The starting design is a nanobody of 115 residues, set against the MPN domain of the UPF0758 protein CD630_11440 from Clostridioides difficile. Every structure and every verdict on binding here comes from computation, not experiment.

The target sequence: KIMNPWDIQRYYMDSLRYLKKEVFKAVLLNTKNEIISDVDVSIGTLSSSLVHPREVFKEAIRRSASKIIVMHNHPSGSVEPSREDKNITSRLIKCGEIIGIEIIDHIIIGDGLYFSFKENMII

The starting nanobody: EVQLVESGGGLVQAGESLRLSCAASGSLDDFLSLGWYRQPPGKQREGVAAILGNGKLKYAESVKGRFAISKANAKNTVYLQMNSLRPEDTAVYYCKVFNMDGEYWGQGTQVTVSS

In silico complex, binder last:
Amino acid sequence: KIMNPWDIQRYYMDSLRYLKKEVFKAVLLNTKNEIISDVDVSIGTLSSSLVHPREVFKEAIRRSASKIIVMHNHPSGSVEPSREDKNITSRLIKCGEIIGIEIIDHIIIGDGLYFSFKENMII
Amino acid sequence: EVQLVESGGGLVQAGESLRLSCAASGSLDDFLSLGWYRQPPGKQREGVAAILGNGKLKYAESVKGRFAISKANAKNTVYLQMNSLRPEDTAVYYCKVFNMDGEYWGQGTQVTVSS
Repeated sequence: KIMNPWDIQRYYMDSLRYLKKEVFKAVLLNTKNEIISDVDVSIGTLSSSLVHPREVFKEAIRRSASKIIVMHNHPSGSVEPSREDKNITSRLIKCGEIIGIEIIDHIIIGDGLYFSFKENMII
Repeated sequence: EVQLVESGGGLVQAGESLRLSCAASGSLDDFLSLGWYRQPPGKQREGVAAILGNGKLKYAESVKGRFAISKANAKNTVYLQMNSLRPEDTAVYYCKVFNMDGEYWGQGTQVTVSS
């Protein structure tokens, strides 16, 4: 059960912080904020062509998720969102509003650090 | 590049109101988040209120119903109306814009609420 951004980043920190490539992960939640599943949407340098809304939402629809938290790591260890991170996030939020499966946070994982778009009042 | 200048801070009694202003020297047309943060004495900086790029307003639970954020497009200015002030609202208040190019902060304005 996920209660806040600190809970979910802590759960995934060790699996993501040491990766040498960027991995974009969709964490699928039910109406009770329990994790149904997580899926790796992209491996390698993130771009809007590799992290497309259709890839994120097709899994959410298949699994009957009510909400999605998206996550990715920065192999550099820093957590500042890139321009591409911001673009991808904006697109996913718009799609979620239309589809009815809300993107409730985007969390960037660094080396023991994280950045939550929700905590920074961006979502 | 956006430069932000806060004003309107000061010393007030509990229960009174203040209105903070944040004047921008650059365009505020394309932003992901535009809002106010505060740093209470000896504590970490925390979010207070924001206008999101889609027009939605967000408020910290501690200020809901008391604070109101607004934007005057003609004046390129963002406001924070702070009503029913409490001593725990004492902090340095910062204006922030988060856009595609980066994160820009003002220098802050002190708000002190005495009991």

The binder's Ser33, Tyr37, Ala50, Leu52 and Phe98 gather around the target's C-terminal tail, Asn120 to Ile123. Its Leu32 and CDR3 loop lie near target Lys86, on a helix, and farther along that helix target Glu97 meets binder Asn54 and Lys56. Each candidate is compared with the baseline, the best design so far.

What does K58N do in CDR2? Predicted affinity decreases. Binder Lys58 only grazes target Met121 and Ile123, yet with asparagine the model cannot place the nanobody reliably. Such faint contacts do not explain the loss.

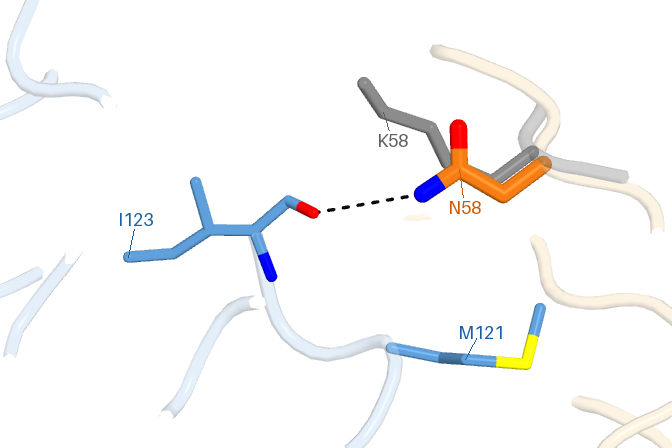
K58N beside target Met121 and Ile123, with the old side chain gray, the new one orange and the target's residues blue. The close-ups each come from a single predicted structure, whose polar contacts are dashed; some don't hold up in repeat predictions, and the text doesn't count them.

How does L52Y fare in the same loop? This candidate is a far poorer predicted binder. Leu52 rests against target Ile122 and Ile123, and with tyrosine no dependable pose emerges. The rigid ring may fit badly against the tail.

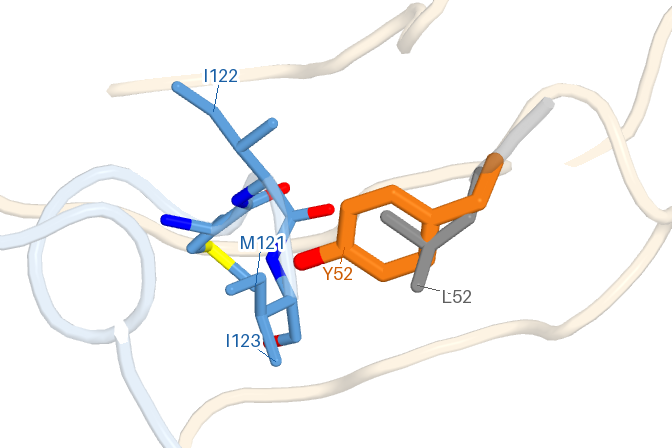
L52Y laid onto the earlier design's pose, with target Met121, Ile122 and Ile123.

What if L52R, K56R and K58N come together in CDR2? Predicted affinity increases greatly, and this candidate becomes the baseline. The pose shifts. Arg52 keeps the leucine's contact with target Ile123, adding a salt bridge to Glu102 and a hydrogen bond to the Ile103 backbone. Arg56 pairs with target Glu102, where lysine paired with Glu97. Asn58 now hydrogen-bonds to the backbone of target Lys118, and binder Leu32 moves from target Lys86 to Ser90 and Lys94. Arginine's flat, charged tip suits a carboxylate, which may favor the new pose, but the gain belongs to the mutations as a set.

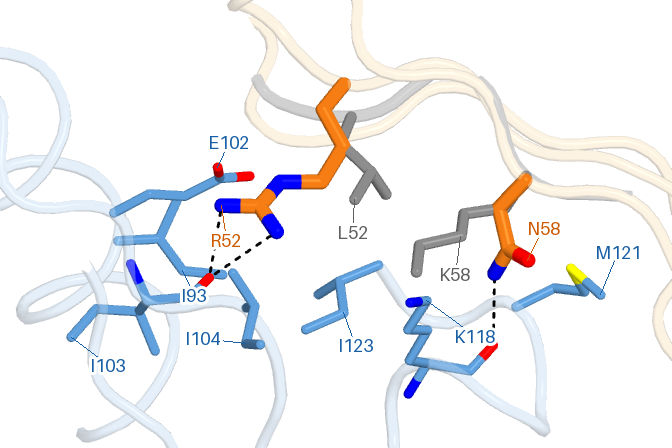
L52R and K58N, with the old binder laid onto the new pose, near target Glu102, Ile103, Lys118 and Ile123.

What happens with G53A and N54D in CDR2, plus K96N in CDR3? The candidate is predicted to bind far worse, and its placement is uncertain. In the baseline, Gly53 and Lys96 hardly reach the target, while Asn54 hydrogen-bonds to target Glu102. An aspartate there could repel the glutamate, though the other mutations may share the blame.

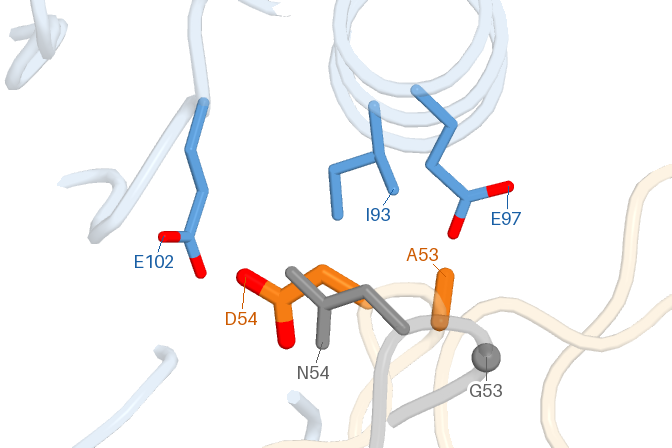
N54D and G53A laid onto the earlier design's pose, with target Ile93, Glu97 and Glu102.

And D30S in CDR1, with K96V and F98L in CDR3? These are predicted to weaken binding sharply, leaving no trustworthy pose. Asp30 and Lys96 sit at the fringe of the interface, but Phe98 lies against target Ser90, Ile122 and Ile123. Losing its ring is a plausible cause, though not one tested alone.

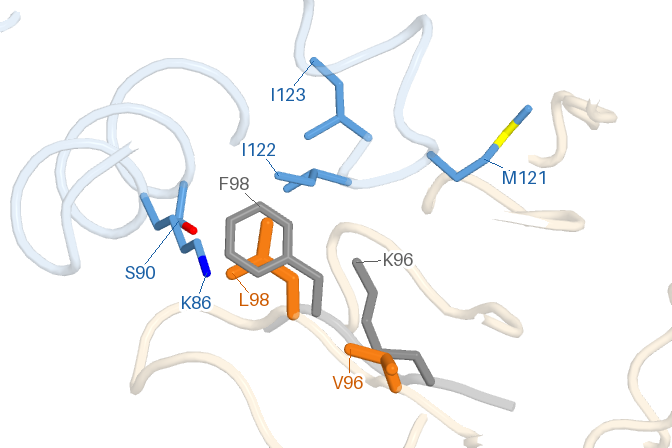
F98L and K96V near target Ser90, Met121, Ile122 and Ile123.

What does N58K, a return to the original lysine, do now? By the model, the nanobody is much less likely to bind. Asn58 bonds to the target's Lys118 backbone and nestles against Lys118 and Met121, whereas lysine yields no settled pose. The asparagine that hurt the starting design is therefore valuable alongside Arg52 and Arg56: a mutation's worth depends on its neighbors.

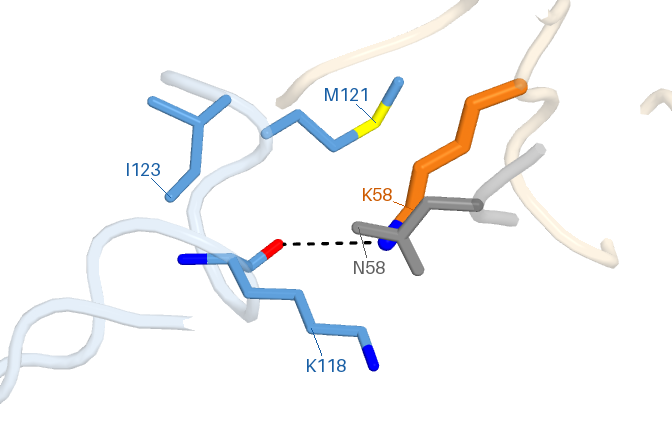
N58K beside target Lys118, Met121 and Ile123.

How do R52F and N54D work as a pair? Predicted affinity decreases steeply, and the model finds no convincing arrangement. Binder Arg52 and Asn54 both engage target Glu102. Phenylalanine cannot form a salt bridge and aspartate brings a like charge, so together they probably leave that glutamate poorly matched.

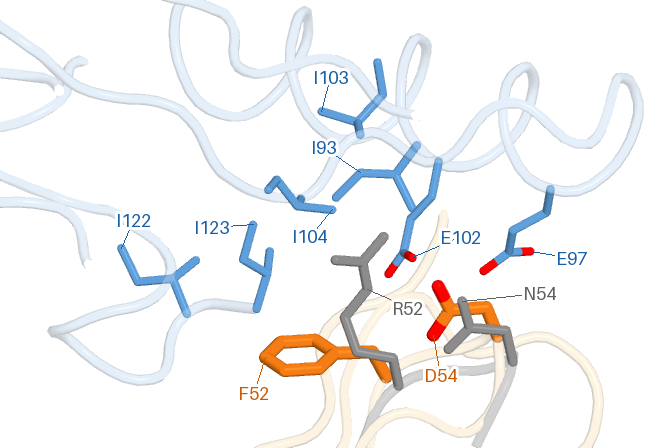
R52F and N54D laid onto the earlier design's pose, with target Glu97, Glu102 and Ile103.

What comes of A50N in CDR2? Predicted affinity is essentially unchanged, so the baseline keeps alanine. Like Ala50, Asn50 touches target Met121, and it adds hydrogen bonds to the backbone of Met121 and Ile123. Binder Asp30 also gains a salt bridge to target Lys94. The new bonds may only repay the cost of taking polar groups out of water.

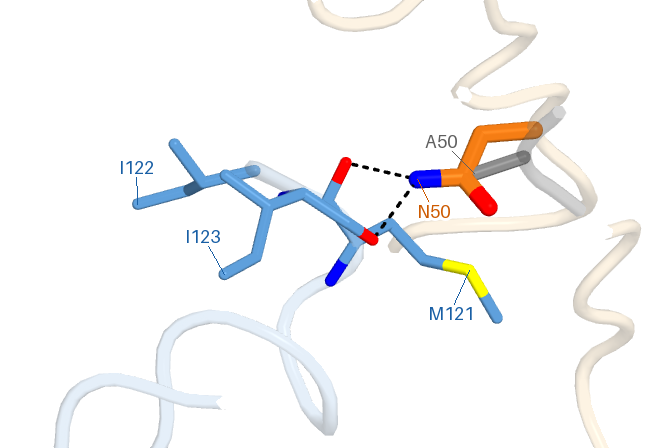
A50N beside target Met121, Ile122 and Ile123.

Where does N58M lead? It gives a much poorer predicted binder. Methionine leans on target Met121 and Ile123 but loses the hydrogen bond to the Lys118 backbone. The pose shifts, and contacts from the starting design return, including binder Leu32 against target Lys86. This suggests that Asn58 helps hold the newer pose.

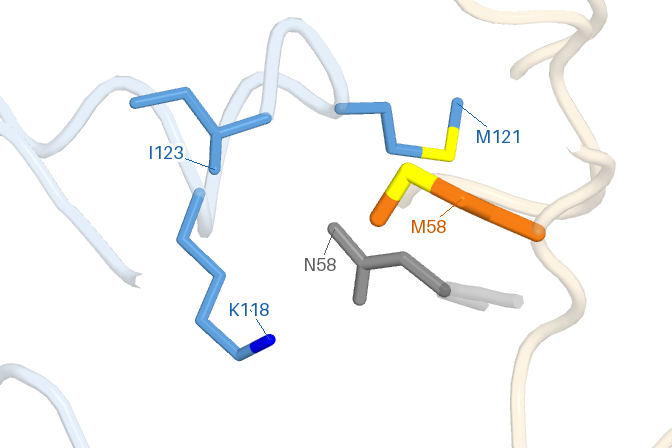
N58M with target Lys118, Met121 and Ile123.

What about R52Y and R56K, joined by M100E in CDR3? The candidate is predicted to bind much worse, with no reliable placement. In the baseline, both arginines pair with target Glu102, and Met100 lies along target Ser90, Arg91 and Lys94. Glutamate might seem suited to those basic residues, but any benefit could be hidden by disrupting the arginine contacts.

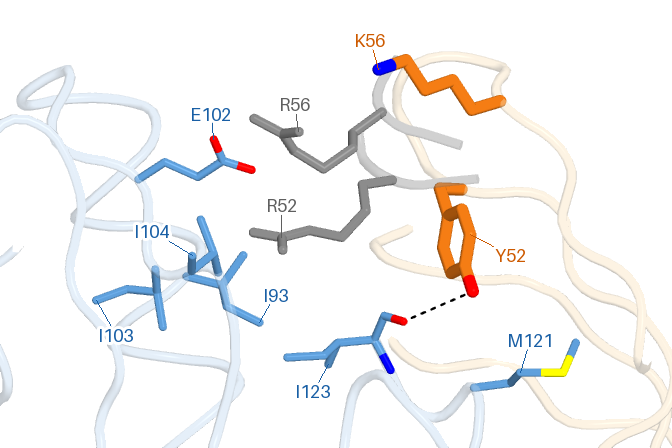
R52Y and R56K near target Glu102, Ile103 and Ile104.

Does Y59E in CDR2 make a difference? Predicted affinity stays about level, and the mutation is not kept. Either side chain merely brushes target Met121, which probably explains the tolerance. The salt bridge from binder Asp30 to target Lys94 appears again without a clear benefit.

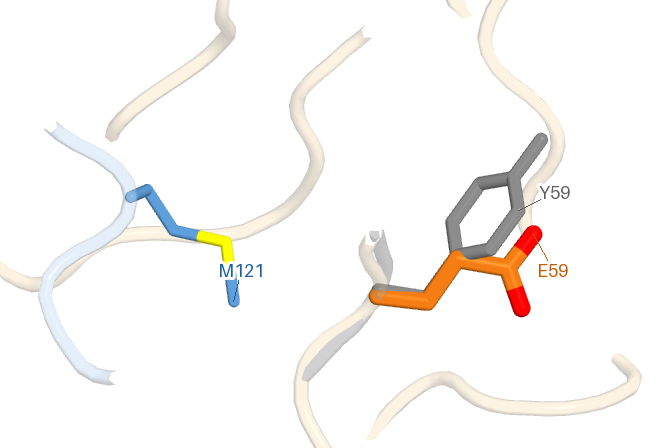
Y59E beside target Met121.

What follows from Y59W with F98V? The nanobody is far less likely to bind, by the model, and its pose is unresolved. Tyr59 is peripheral, so suspicion falls on Phe98, since valine seems too short to span target Ser90, Ile122 and Ile123. A contribution from the bulky Trp59 cannot be excluded.

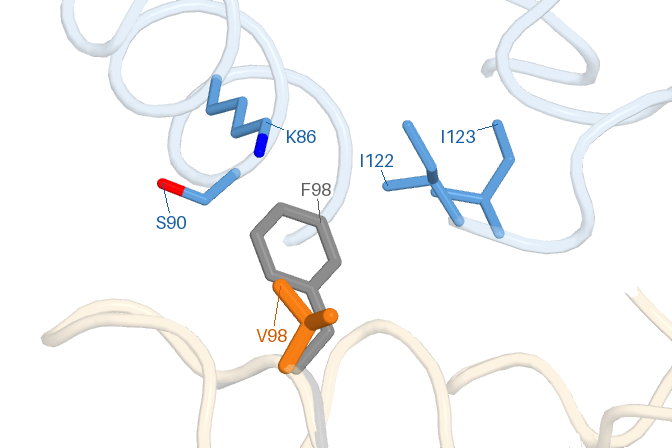
F98V laid onto the earlier design's pose, with target Lys86, Ser90, Ile122 and Ile123.

How does the interface take L32D in CDR1 together with R56Y? Predicted affinity decreases. Leu32 lies on target Ser90, Ile93 and Lys94, and aspartate stays there, hydrogen-bonding to Ser90 and pairing with Lys94. Tyr56 still touches target Glu102 but gives up the salt bridge, and binder Asn54 loses its bond to that glutamate. The gains on the helix apparently fail to cover the losses.

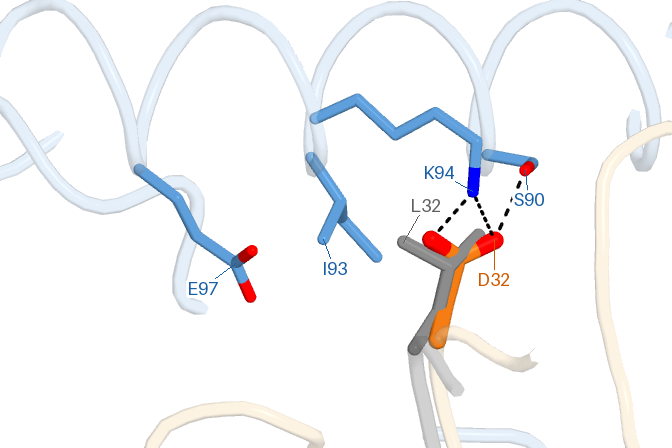
L32D among target Ser90, Ile93, Lys94 and Glu97.

What is the effect of Y59G and F98L? They are predicted to weaken binding. Position 59 remains marginal, while Leu98 scarcely reaches target Ser90, Ile122 and Ile123, where phenylalanine sat snugly. Binder Tyr37 also loses hydrogen bonds to the backbone of target Asn120 and Ile122. A smaller residue at 98 may loosen the hold on the tail, although glycine could also make CDR2 more flexible.

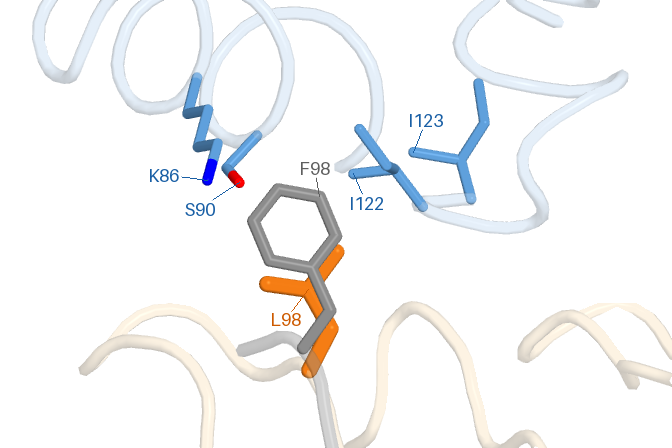
F98L near target Lys86, Ser90, Ile122 and Ile123.

What if L32F, Y59R and M100W are combined? Predicted affinity decreases markedly, and no credible pose results. Binder Leu32 and Met100 both lie on the target helix around Ser90 and Lys94, while Tyr59 contributes little contact. Larger rings might crowd that stretch, but the mutations cannot be judged separately.

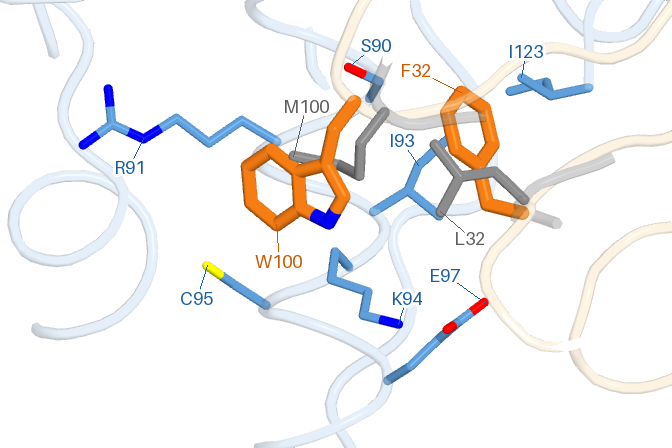
L32F and M100W near target Ser90, Arg91, Ile93 and Lys94.

And L32F paired with G53S? This candidate is predicted to bind worse. Ser53 hydrogen-bonds to target Glu97, which glycine only skimmed. Phe32, however, loses the leucine's contact with target Ile93, and binder Met100 comes away from target Ser90 and Arg91. Poorer packing on the helix seems to outweigh the new bond.

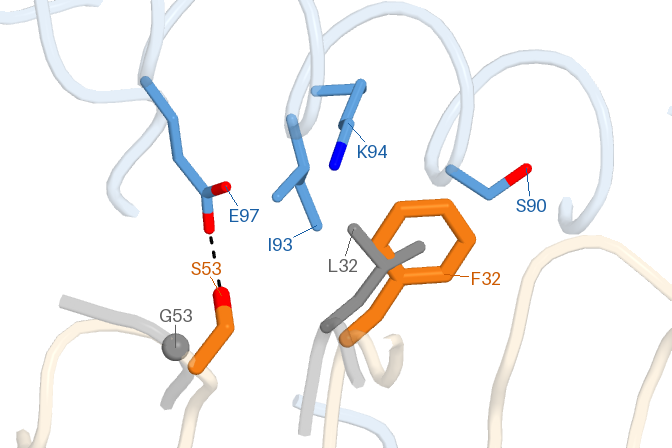
L32F and G53S with target Ser90, Ile93, Lys94 and Glu97.

What do L32M and N58S bring? The result is a far poorer predicted binder. Ser58 lacks the bond to target Lys118, and in a shifted pose Met32 sits against target Lys86, Thr89, Phe117 and Ile122. Binder Tyr37 loses backbone bonds to the tail, and Arg52 ends up near the like charge of target Lys118. As with N58M, losing asparagine may be what lets the nanobody slide.

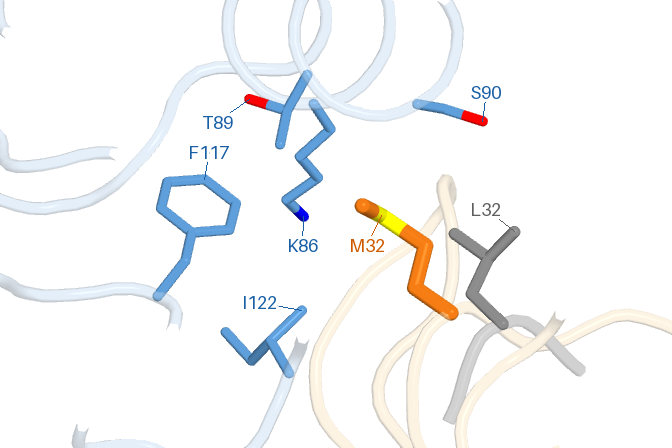
L32M, with the old binder laid onto the new pose, near target Lys86, Thr89, Phe117 and Ile122.

How does G53R fare alone? It is predicted to strengthen binding, and it joins the baseline. Where glycine hardly reached target Glu97, arginine forms a salt bridge. It also approaches the positive charge of target Lys94, but the attraction appears to outweigh that repulsion. With no other mutation present, the credit belongs to Arg53.

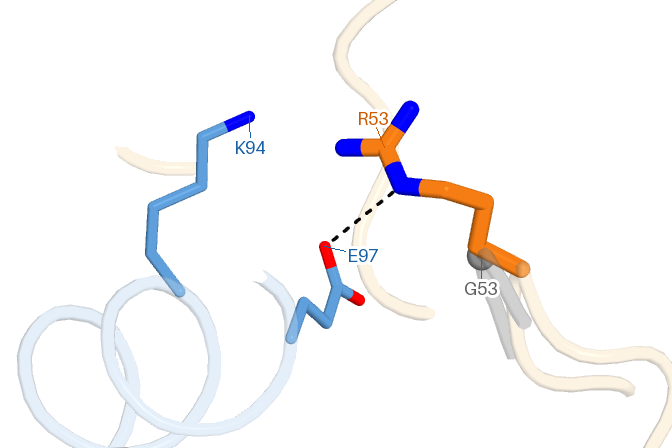
G53R with target Lys94 and Glu97.

What happens with N54L and F98W? Predicted affinity increases, and both mutations are kept. Leu54 trades a hydrogen bond with target Glu102 for packing against Glu97. Trp98 retains the phenylalanine's contacts with target Ser90, Ile122 and Ile123 and extends to Lys86, Thr89, Ile93 and Phe117. Binder Asp30 also pairs with target Lys94. The larger ring plausibly fills the space between helix and tail, though neither mutation is tested alone.

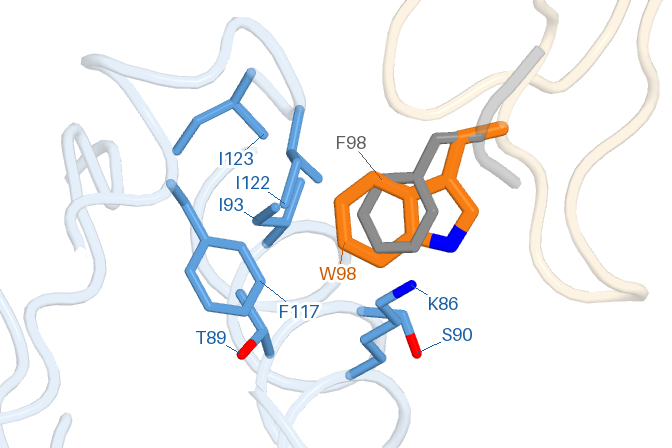
F98W among target Lys86, Thr89, Ser90, Ile93, Phe117, Ile122 and Ile123.

That candidate is the best overall. Carrying L52R, G53R, N54L, K56R, K58N and F98W, it is predicted to bind far better than the start, with a confidently modelled interface.

Its sequence: EVQLVESGGGLVQAGESLRLSCAASGSLDDFLSLGWYRQPPGKQREGVAAIRRLGRLNYAESVKGRFAISKANAKNTVYLQMNSLRPEDTAVYYCKVWNMDGEYWGQGTQVTVSS

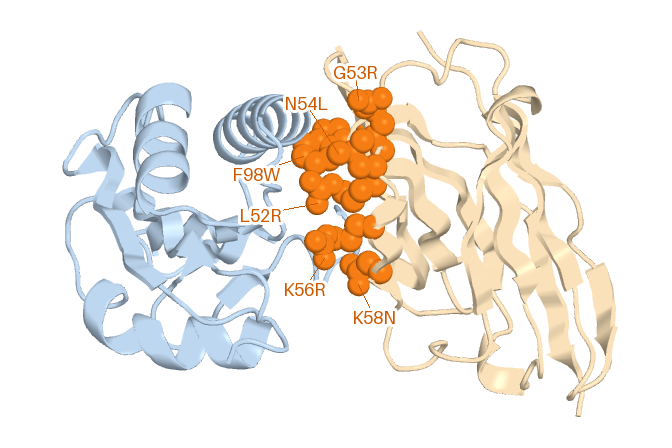
The whole final complex, with the target pale blue, the binder pale orange and the side chains that differ from the start as orange spheres.

So what does this target want from a binder? The predictions favor arginines in CDR2 facing its acidic residues, with binder positions 52 and 56 on target Glu102 and position 53 on Glu97. Alongside Arg52 and Arg56, they favor asparagine at 58 to bond with the target's backbone, while framework Tyr37 holds the tail. They also favor a large aromatic side chain at binder position 98, best seen as tryptophan together with Leu54, and retaining Leu32 and Met100 along the target helix.

The mutations to avoid, several of them tested only in combination, are aromatic rings at binder positions 32 or 52, aspartate at 54, smaller side chains at 98, and replacement of Asn58 once the arginines are present. An extra hydrogen bond or salt bridge does not by itself ensure higher predicted affinity, especially when it comes at the expense of existing contacts.